# Reshaping an antibody interface with the YcgL domain of Noc_2718

The target is the YcgL domain of Noc_2718, a putative HAD-like hydrolase from Nitrosococcus oceani.

Target sequence: QSCAIYRSCKRNDSYLYVESQDDFSRVPGKLLEMLGKLEFVMRLELRPEISLAQANTREVMQMLREKGYFLQLSSREYRRS

Starting antibody Fv: VH: QVQLQESGPGLVKPSETLSLTCTVSGFSISGNDWHWVRQAPGKGLEWLGVIDNNGSTKYNTPFTSRLTISVDTSKNQFSLKLSSVTAADTAVYYCARLELFYFDHWGQGTLVTVSS VL: EIVLTQSPDFQSVTPKEKVTITCRASQSVYMALHWYQQKPDQSPKLLIKHSNALESGIPSRFSGSGSGTDFTLTINSLEAEDAATYYCQQNYSSPATFGQGTKLEIK

The two are predicted to dock like this:
Amino acid sequence: QSCAIYRSCKRNDSYLYVESQDDFSRVPGKLLEMLGKLEFVMRLELRPEISLAQANTREVMQMLREKGYFLQLSSREYRRS
Amino acid sequence: QVQLQESGPGLVKPSETLSLTCTVSGFSISGNDWHWVRQAPGKGLEWLGVIDNNGSTKYNTPFTSRLTISVDTSKNQFSLKLSSVTAADTAVYYCARLELFYFDHWGQGTLVTVSS
Amino acid sequence: EIVLTQSPDFQSVTPKEKVTITCRASQSVYMALHWYQQKPDQSPKLLIKHSNALESGIPSRFSGSGSGTDFTLTINSLEAEDAATYYCQQNYSSPATFGQGTKLEIK
């Protein structure tokens, strides 16, 4: 499964996966508005054994096939010690 | 800002268990992938293992029988135990956070010496 | 497991010179190759992510390039503070692995 990863400049720690670089045609318009400007990170070939931080690679591959995108929202709660 | 700090005994006897704790601040321990990496004196970096955001662990092959990584969410900490240590386990031990494919935050590192 | 091989192991360099360090992966990691700087008694510091993206706060004299199996870290005008050991790293495929390191010293 080929994909391209983008990072949201507006929502730090959020990543958008699409099937092809620069092809956002299958991404909902409201989602693109929420994410704002997107910075290209990389292209890669996803396989089930690939290690993705905070995401299940098989689920990502399934979502890409079914919807044409996968959104990784890494909203983290910050704790004071 | 995320900060990681290793703690634990700096001296461990051969055949005993090396035990370290990484205290995380600035992030909740939940929802992140937490790693241990070590570096023997004068040597390169060696990845030991990970505990992921679901609590699942994966260990580098040489350590699968001796290594345990665990998390304590109430204390915002994760830990390493390495059993049956020898002098070859003498190293600086780092905890680290994985972002996508790279380690964006590292602890300060703590030297553990295995000696009689 | 993906083996990363760096070259050279060691280099003694004069300030203001251009320095090139290479990293070769035993199989393709696409652009998921990252570079760290480590000074004596310090933890590694991320310099370059995703082959060519400069980490925030890193001087622009550092740059990276490459994809697939062959990658390069470049320091365009070496400064004395750049004396350190440099590591490439991948976690495209588990286990995460590091190159053996390249030590730069100042003449």
């Amino acid at each position: 499964q080929s994909c391209a990863i983008y990072r949201s400049c507006k929502r730090n720690d959020s990543y958008l996966y699409v099937e092809s670089q620069d092809d956002f045609s299958r991404v909902p318009g409201k989602l693109l508005e929420m994410l704002g400007k997107l910075e290209f990170v990389m292209r890669l070939e996803l396989r089930p054994e690939i290690s993705l931080a905070q995401a299940n690679t098989r689920e990502v591959m399934q979502m890409l096939r079914e919807k044409g995108y996968f959104l990784q929202l890494s909203s983290r709660e910050y704790r004071r010690s | 800002q995320v900060q990681l700090q290793e703690s634990g005994p700096g001296l461990v006897k051969p055949s005993e268990t090396l035990s370290l704790t990484c205290t995380v601040s600035g992030f909740s321990i939940s929802g992140n992938d937490w790693h241990w990496v070590r570096q023997a004196p004068g040597k390169g970096l060696e990845w030991l293992g990970v505990i992921d955001n679901n609590g699942s662990t994966k260990y580098n092959t040489p350590f699968t029988s001796r290594l345990t990584i665990s998390v304590d969410t109430s204390k915002n900490q994760f830990s390493l135990k390495l059993s049956s240590v020898t002098a070859a386990d003498t190293a600086v031990y780092y905890c680290a956070r994985l972002e996508l494919f790279y380690f964006d935050h590292w602890g300060q590192g703590t030297l553990v010496t295995v000696s009689s | 497991e993906i083996v990363l091989t760096q070259s050279p192991d060691f280099q003694s360099v004069t300030p203001k010179e251009k320095v090139t360090i290479t990293c070769r992966a035993s199989q393709s990691v696409y652009m998921a190759l990252h570079w760290y700087q480590q000074k004596p008694d310090q933890s590694p510091k991320l310099l370059i992510k995703h082959s060519n993206a400069l980490e925030s706060g890193i001087p622009s004299r550092f740059s990276g390039s490459g994809s697939g199996t062959d990658f390069t870290l470049t320091i365009n005008s070496l400064e004395a503070e750049d004396a350190a050991t440099y590591y490439c790293q991948q976690n495209y495929s588990s286990p995460a692995t590091f190159g053996q390191g390249t030590k730069l010293e100042i003449k």

All structures and binding outcomes here are computed predictions, not measurements. Numbering is sequential along each chain. Binder residues are marked HC (heavy chain) or LC (light chain), and unmarked residues belong to the target.

The starting design centres on CDR-H3. HC Phe101 rests against the hydrophobic Met42, Leu44 and Leu52, HC Leu98 meets Ala53 and Gln54, and HC Glu99 and HC Leu100 lie against Tyr15. LC Tyr30, LC Ala32, LC His50 and LC Tyr92 line the strand from Val41 to Glu45, while CDR-H1 reaches Arg76 and Glu77.

## CDR-H1 and the loops facing the target's strand

Round 1 puts leucine in place of HC Ser28, aspartate in place of HC Asn54 and glutamate in place of LC Tyr30. By prediction, this may render the binder more potent than the starting design, and it becomes the current lead.

LC Glu30 keeps tyrosine's packing against Leu44 and Glu45 and adds a hydrogen bond to the Glu45 backbone, although LC Tyr92 loses its own bond there. HC Leu28 trades contact with Glu77 for a backbone bond to Ser75, and HC 54 has no stable partner either way. Either new bond could contribute.

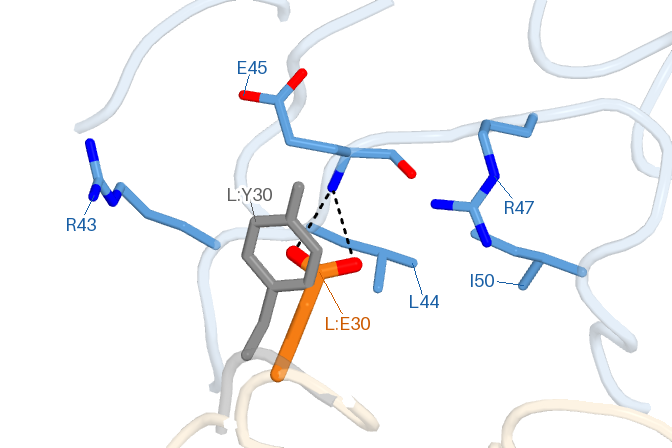
Glutamate (new, orange) in place of LC Tyr30 (old, gray), with target Leu44, Glu45 and Arg47 in blue. The close-ups each come from a single predicted structure, whose polar contacts are dashed; some don't hold up in repeat predictions, and the text doesn't count them.

Round 2 tries threonine in place of HC Leu28, serine in place of HC Asp33, tyrosine in place of LC Lys49 and aspartate in place of LC His50. These mutations appear to impair predicted binding severely, leaving no reliable pose. In the lead, HC Asp33 hydrogen-bonds to the Gln54 backbone and LC His50 touches Val41. Serine may be too short for the first job, and aspartate too polar for the second.

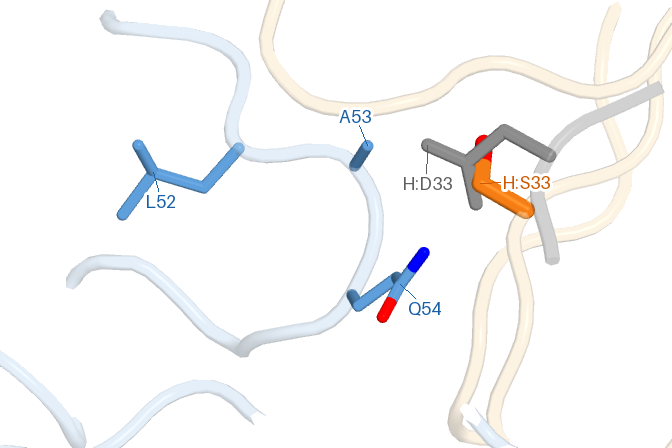
Serine in place of HC Asp33, with target Ala53 and Gln54.

Round 3 brings histidine in place of HC Phe101 and tyrosines in place of HC His105, LC Met31 and LC Ser93. Once they are introduced, the modelled interaction weakens sharply, and the binder cannot be placed confidently. The three tyrosine sites previously only graze the target, so suspicion falls on the polar histidine facing a hydrophobic patch.

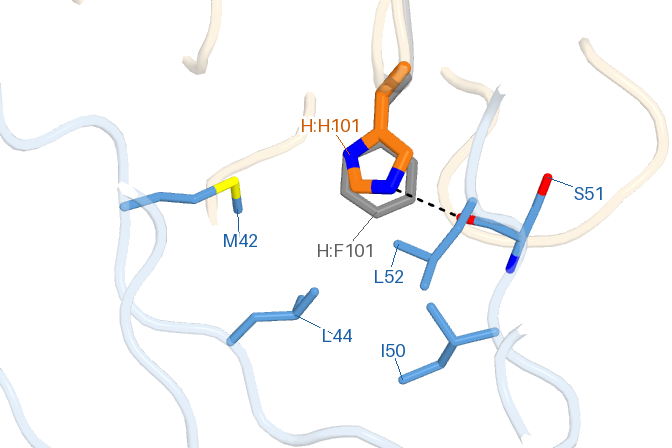
Histidine in place of HC Phe101, with target Met42, Leu44, Ile50 and Leu52.

If round 4 gives the binder lysine in place of HC Gly31, valine in place of HC Leu98 and alanine in place of HC Glu99, it is predicted to bind about as well, so the lead stays. The pose shifts and hydrogen bonds to Tyr15, Gln54 and Ser75 disappear. New packing against Arg79 and removal of a negative charge beside Asp13 may compensate.

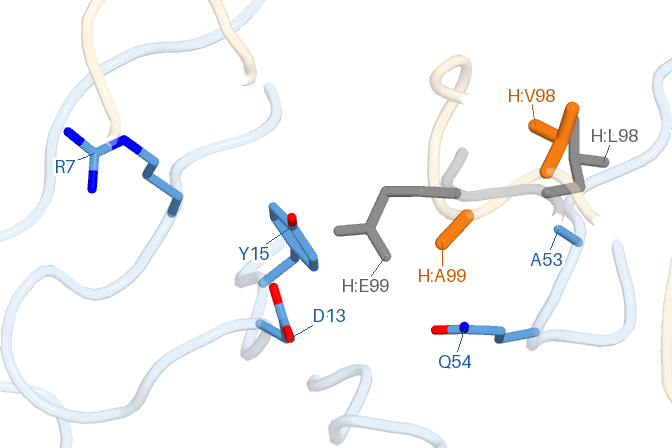
Alanine in place of HC Glu99 and valine in place of HC Leu98, with target Asp13, Tyr15 and Gln54.

For the round 5 variant, with serine in place of HC Leu28, asparagine in place of HC Gly31 and tyrosine in place of LC Glu30, we'd expect much weaker binding than the lead's. No dependable pose emerges. Two round 1 mutations are undone, and a side chain at HC 31 may disturb its backbone bond to Ser75.

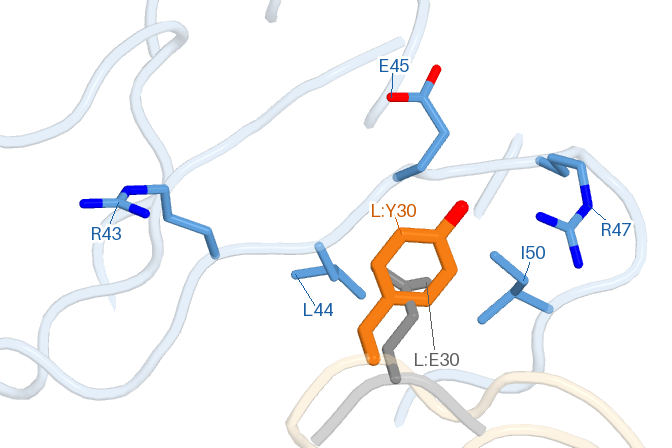
Tyrosine in place of LC Glu30, with target Leu44, Glu45 and Arg47.

## CDR-L3 and the neighbouring loops

In round 6, with serine in place of HC Leu28, lysine in place of LC Met31 and phenylalanine in place of LC Asn91, the binder is predicted to underperform the lead. It sits differently, with LC Lys31 forming a salt bridge to Glu39 and a backbone bond to Val41, while HC 28 loses Ser75. Attractive new contacts need not improve the whole interface.

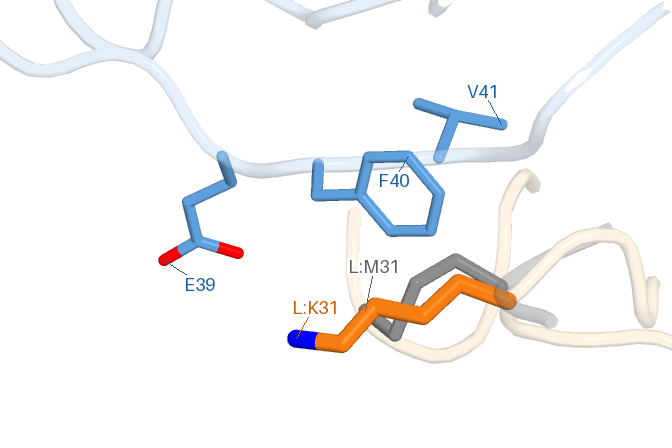
Lysine in place of LC Met31, with target Glu39 and Val41, the old binder overlaid on the new pose.

Round 7's phenylalanine in place of LC Asn91 and glycine in place of LC Ser94 may render the binder far less potent, the prediction suggests. Its placement becomes uncertain. Both original residues border Ser51, and a flexible glycine could loosen the hydrogen bond made there by the LC 94 backbone.

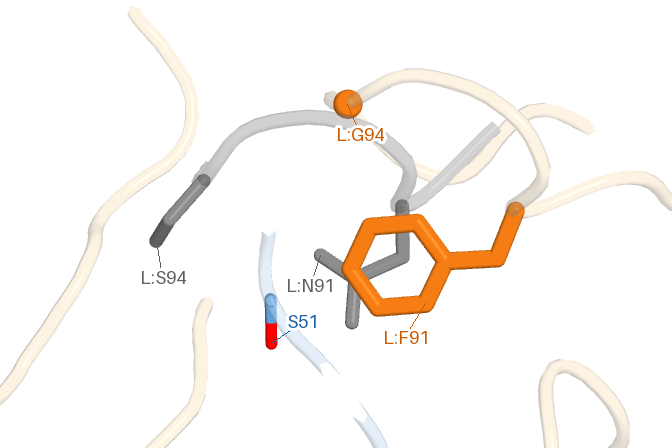
Phenylalanine in place of LC Asn91 and glycine in place of LC Ser94, with target Ser51.

Round 8 combines serine in place of HC Arg97, valine in place of HC Leu98, phenylalanine in place of LC Ala32 and isoleucine in place of LC His50. The set appears to impair computed binding greatly. Phenylalanine might crowd Met42, which alanine only brushes, but without a trustworthy pose the cause stays open.

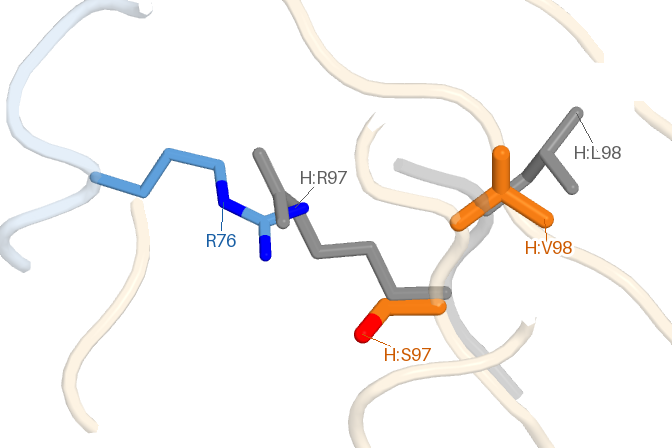
Valine in place of HC Leu98 and serine in place of HC Arg97, with target Arg76, the old binder overlaid on the new pose.

Once round 9 introduces glutamine in place of HC Gly31, leucine in place of HC Lys58 and tryptophan in place of LC Tyr92, the predicted interaction weakens drastically, with no settled pose. In the lead, LC Tyr92 fits against Leu44 and Ile50 and hydrogen-bonds to Arg47. The larger indole may not fit, though the HC glycine is also lost again.

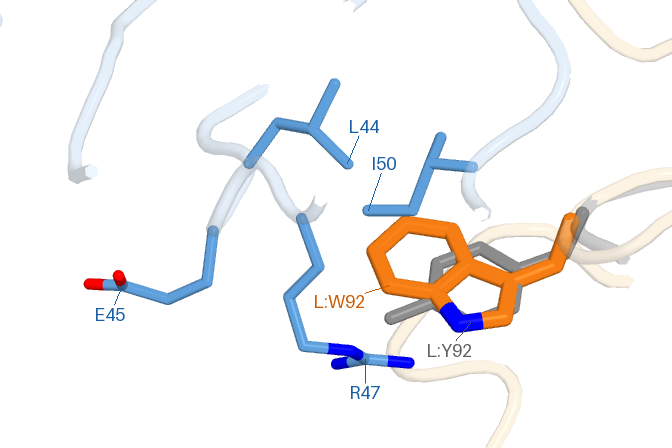
Tryptophan in place of LC Tyr92, with target Leu44, Arg47 and Ile50.

## CDR-H3 and its surroundings

If round 10 supplies aspartate in place of HC Glu99 and phenylalanine in place of HC Tyr102, the design is expected to bind far better. Both mutations join the current lead.

The contacts do not explain this gain. HC Asp99 still hydrogen-bonds to Tyr15 and still lies near the like-charged Asp13, while HC 102 only skims Tyr15 before and after. The shorter acid may simply sit more comfortably.

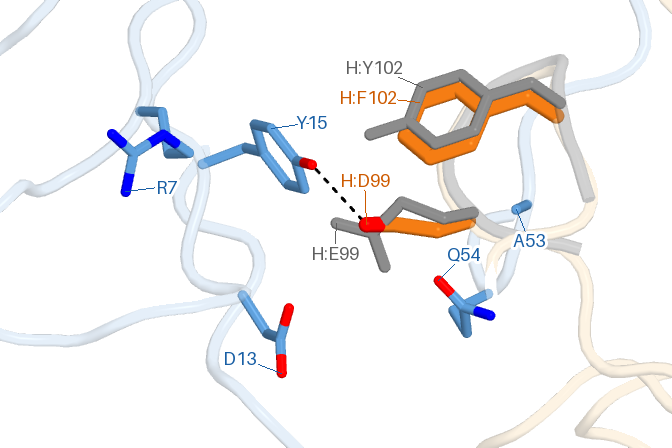
Aspartate in place of HC Glu99 and phenylalanine in place of HC Tyr102, with target Asp13 and Tyr15.

For round 11, with valine in place of HC Leu98, tyrosine in place of LC Glu30 and leucine in place of LC Tyr92, we'd expect weaker binding than the lead's. The binder shifts, and these positions lose their hydrogen bonds to Gln54, Glu45 and Arg47, respectively. New contacts with Tyr78 apparently do not make up the difference.

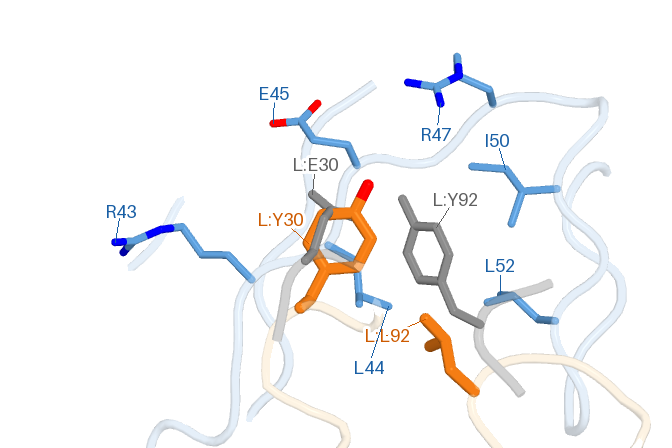
Leucine in place of LC Tyr92 and tyrosine in place of LC Glu30, with target Leu44, Glu45 and Arg47.

With valine in place of HC Leu98, glutamate in place of HC Asp99 and alanine in place of LC Ser51, the round 12 binder underperforms the lead in the prediction. Valine gives up the packing against Ala53, and the longer glutamate now presses on Asp13, plausibly increasing repulsion. LC 51 makes no lasting contact in either form.

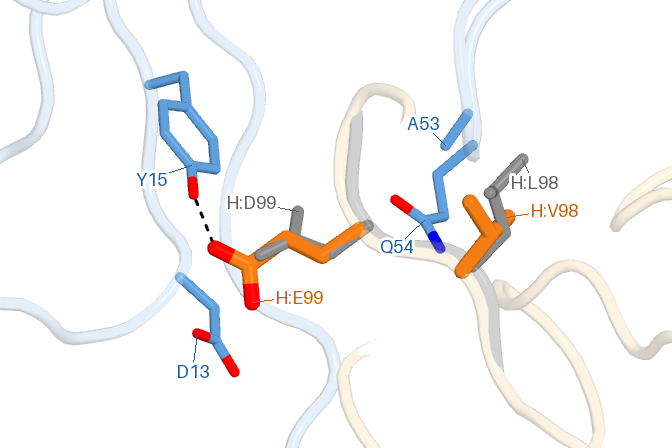
Glutamate in place of HC Asp99 and valine in place of HC Leu98, with target Asp13, Tyr15 and Ala53.

Round 13 puts tryptophan in place of HC Asp33, tyrosine in place of HC Leu100, histidine in place of LC Ser93 and leucine in place of LC Ser94. This may render the modelled binder much less potent than the lead. It adopts another pose, with HC Tyr100 reaching Gln72 and Leu73, and the two HC sites lose their bonds to the Ala53 and Gln54 backbone. Four larger side chains probably overfill the original fit.

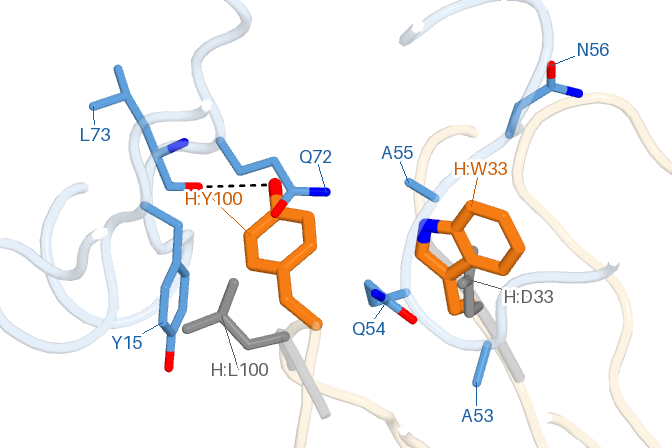
Tyrosine in place of HC Leu100 and tryptophan in place of HC Asp33, with target Tyr15, Gln54 and Gln72, the old binder overlaid on the new pose.

In round 14, tyrosine in place of HC Leu100, glutamine in place of HC Phe101 and methionine in place of LC Glu30 appear to impair predicted binding heavily. No credible pose remains. As in round 3, a polar residue replaces the ring covering the hydrophobic patch, a likely but unisolated cause.

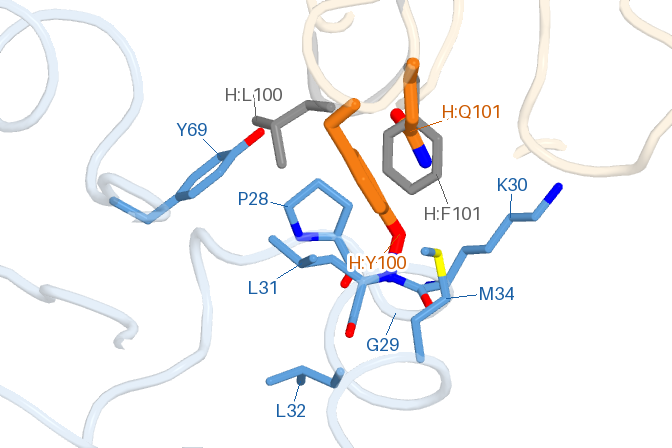
Tyrosine in place of HC Leu100 and glutamine in place of HC Phe101, with target Leu31, Met34 and Tyr69, the old binder overlaid on the new pose.

Once round 15 introduces arginine in place of HC Gly31 and asparagine in place of HC Asp99, the computed interaction weakens greatly. The original residues bond to Ser75 and Tyr15, respectively, but the new pose is too uncertain to show which mutation matters.

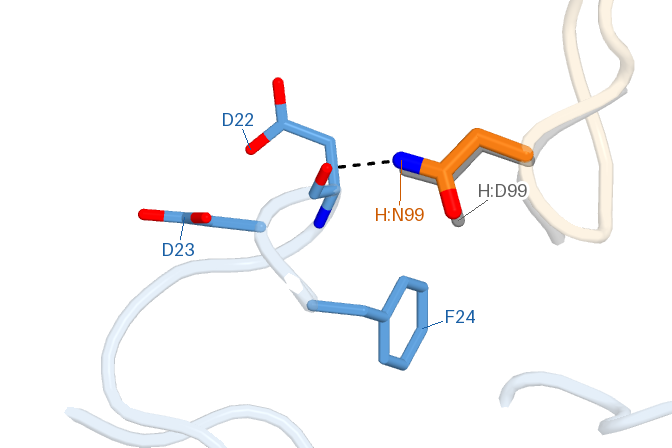
Asparagine in place of HC Asp99, with target Asp22, Asp23 and Phe24, the old binder overlaid on the new pose.

If round 16 gives the binder isoleucine in place of HC Leu28, phenylalanine in place of HC Asn53, asparagine in place of HC Asp99 and leucine in place of LC Tyr92, it is predicted to bind better. All four are kept.

Neutral HC Asn99 retains Tyr15 and turns a like-charge encounter with Asp13 into a hydrogen bond, which points to the arginine as round 15's likelier problem. HC Phe53 exchanges a hydrogen bond to Gln54 for broader packing across Gln54 and Ala55. HC Ile28 keeps Glu77 but loses Ser75, and LC Leu92 keeps Ile50 and Ser51 while releasing Leu44 and Arg47. No single mutation can take the credit.

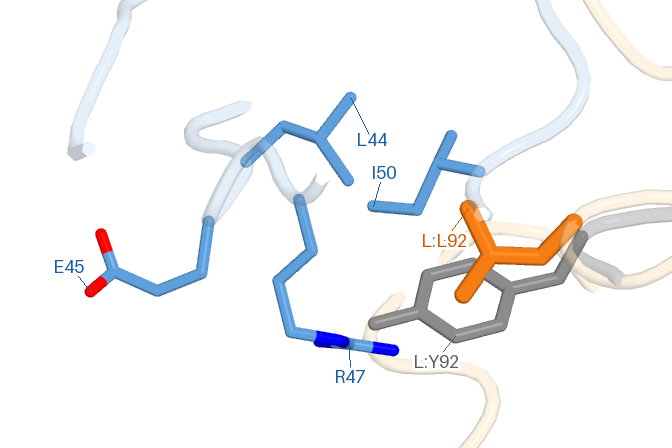
Leucine in place of LC Tyr92, with target Leu44, Arg47 and Ile50.

## The whole interface

The round 16 design is the best overall, with far better predicted binding than the start, although its modelled interface is only moderately confident. It carries HC Ile28, HC Phe53, HC Asp54, HC Asn99, HC Phe102, LC Glu30 and LC Leu92.

Final sequence: VH: QVQLQESGPGLVKPSETLSLTCTVSGFIISGNDWHWVRQAPGKGLEWLGVIDFDGSTKYNTPFTSRLTISVDTSKNQFSLKLSSVTAADTAVYYCARLNLFFFDHWGQGTLVTVSS VL: EIVLTQSPDFQSVTPKEKVTITCRASQSVEMALHWYQQKPDQSPKLLIKHSNALESGIPSRFSGSGSGTDFTLTINSLEAEDAATYYCQQNLSSPATFGQGTKLEIK

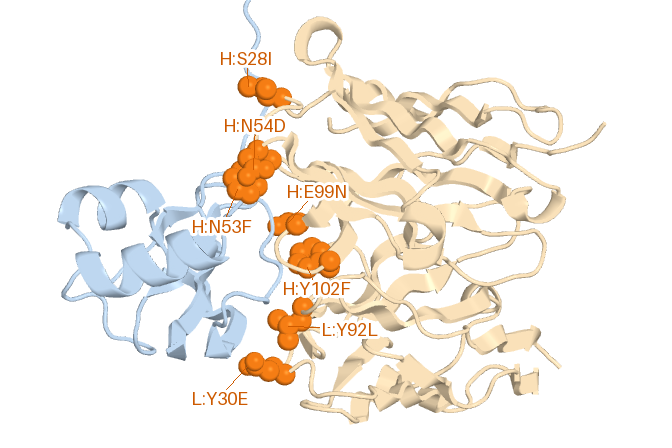
The final complex, with the target pale blue, the binder pale orange and side chains that differ from the start as orange spheres.

The predictions favor a hydrophobic centre: phenylalanine at HC 101 over Met42, Leu44, Ile50 and Leu52, with leucines at HC 98 and HC 100 against Ala53 and Tyr15. At HC 99 they favor a short hydrogen-bonding side chain, and a neutral amide can satisfy both Tyr15 and Asp13.

Around that centre, the favored design has HC Asp33 and LC Glu30 bonding to target backbone, an aromatic ring at HC 53, and a hydrophobic LC 92 that preserves the backbone bond to Ser51. Because the mutations come in groups, the cautions are inferences: avoid polar residues at HC 101, a long acid beside Asp13, replacement of HC Gly31, and bulky aromatics at HC 33, HC 100 or LC 91.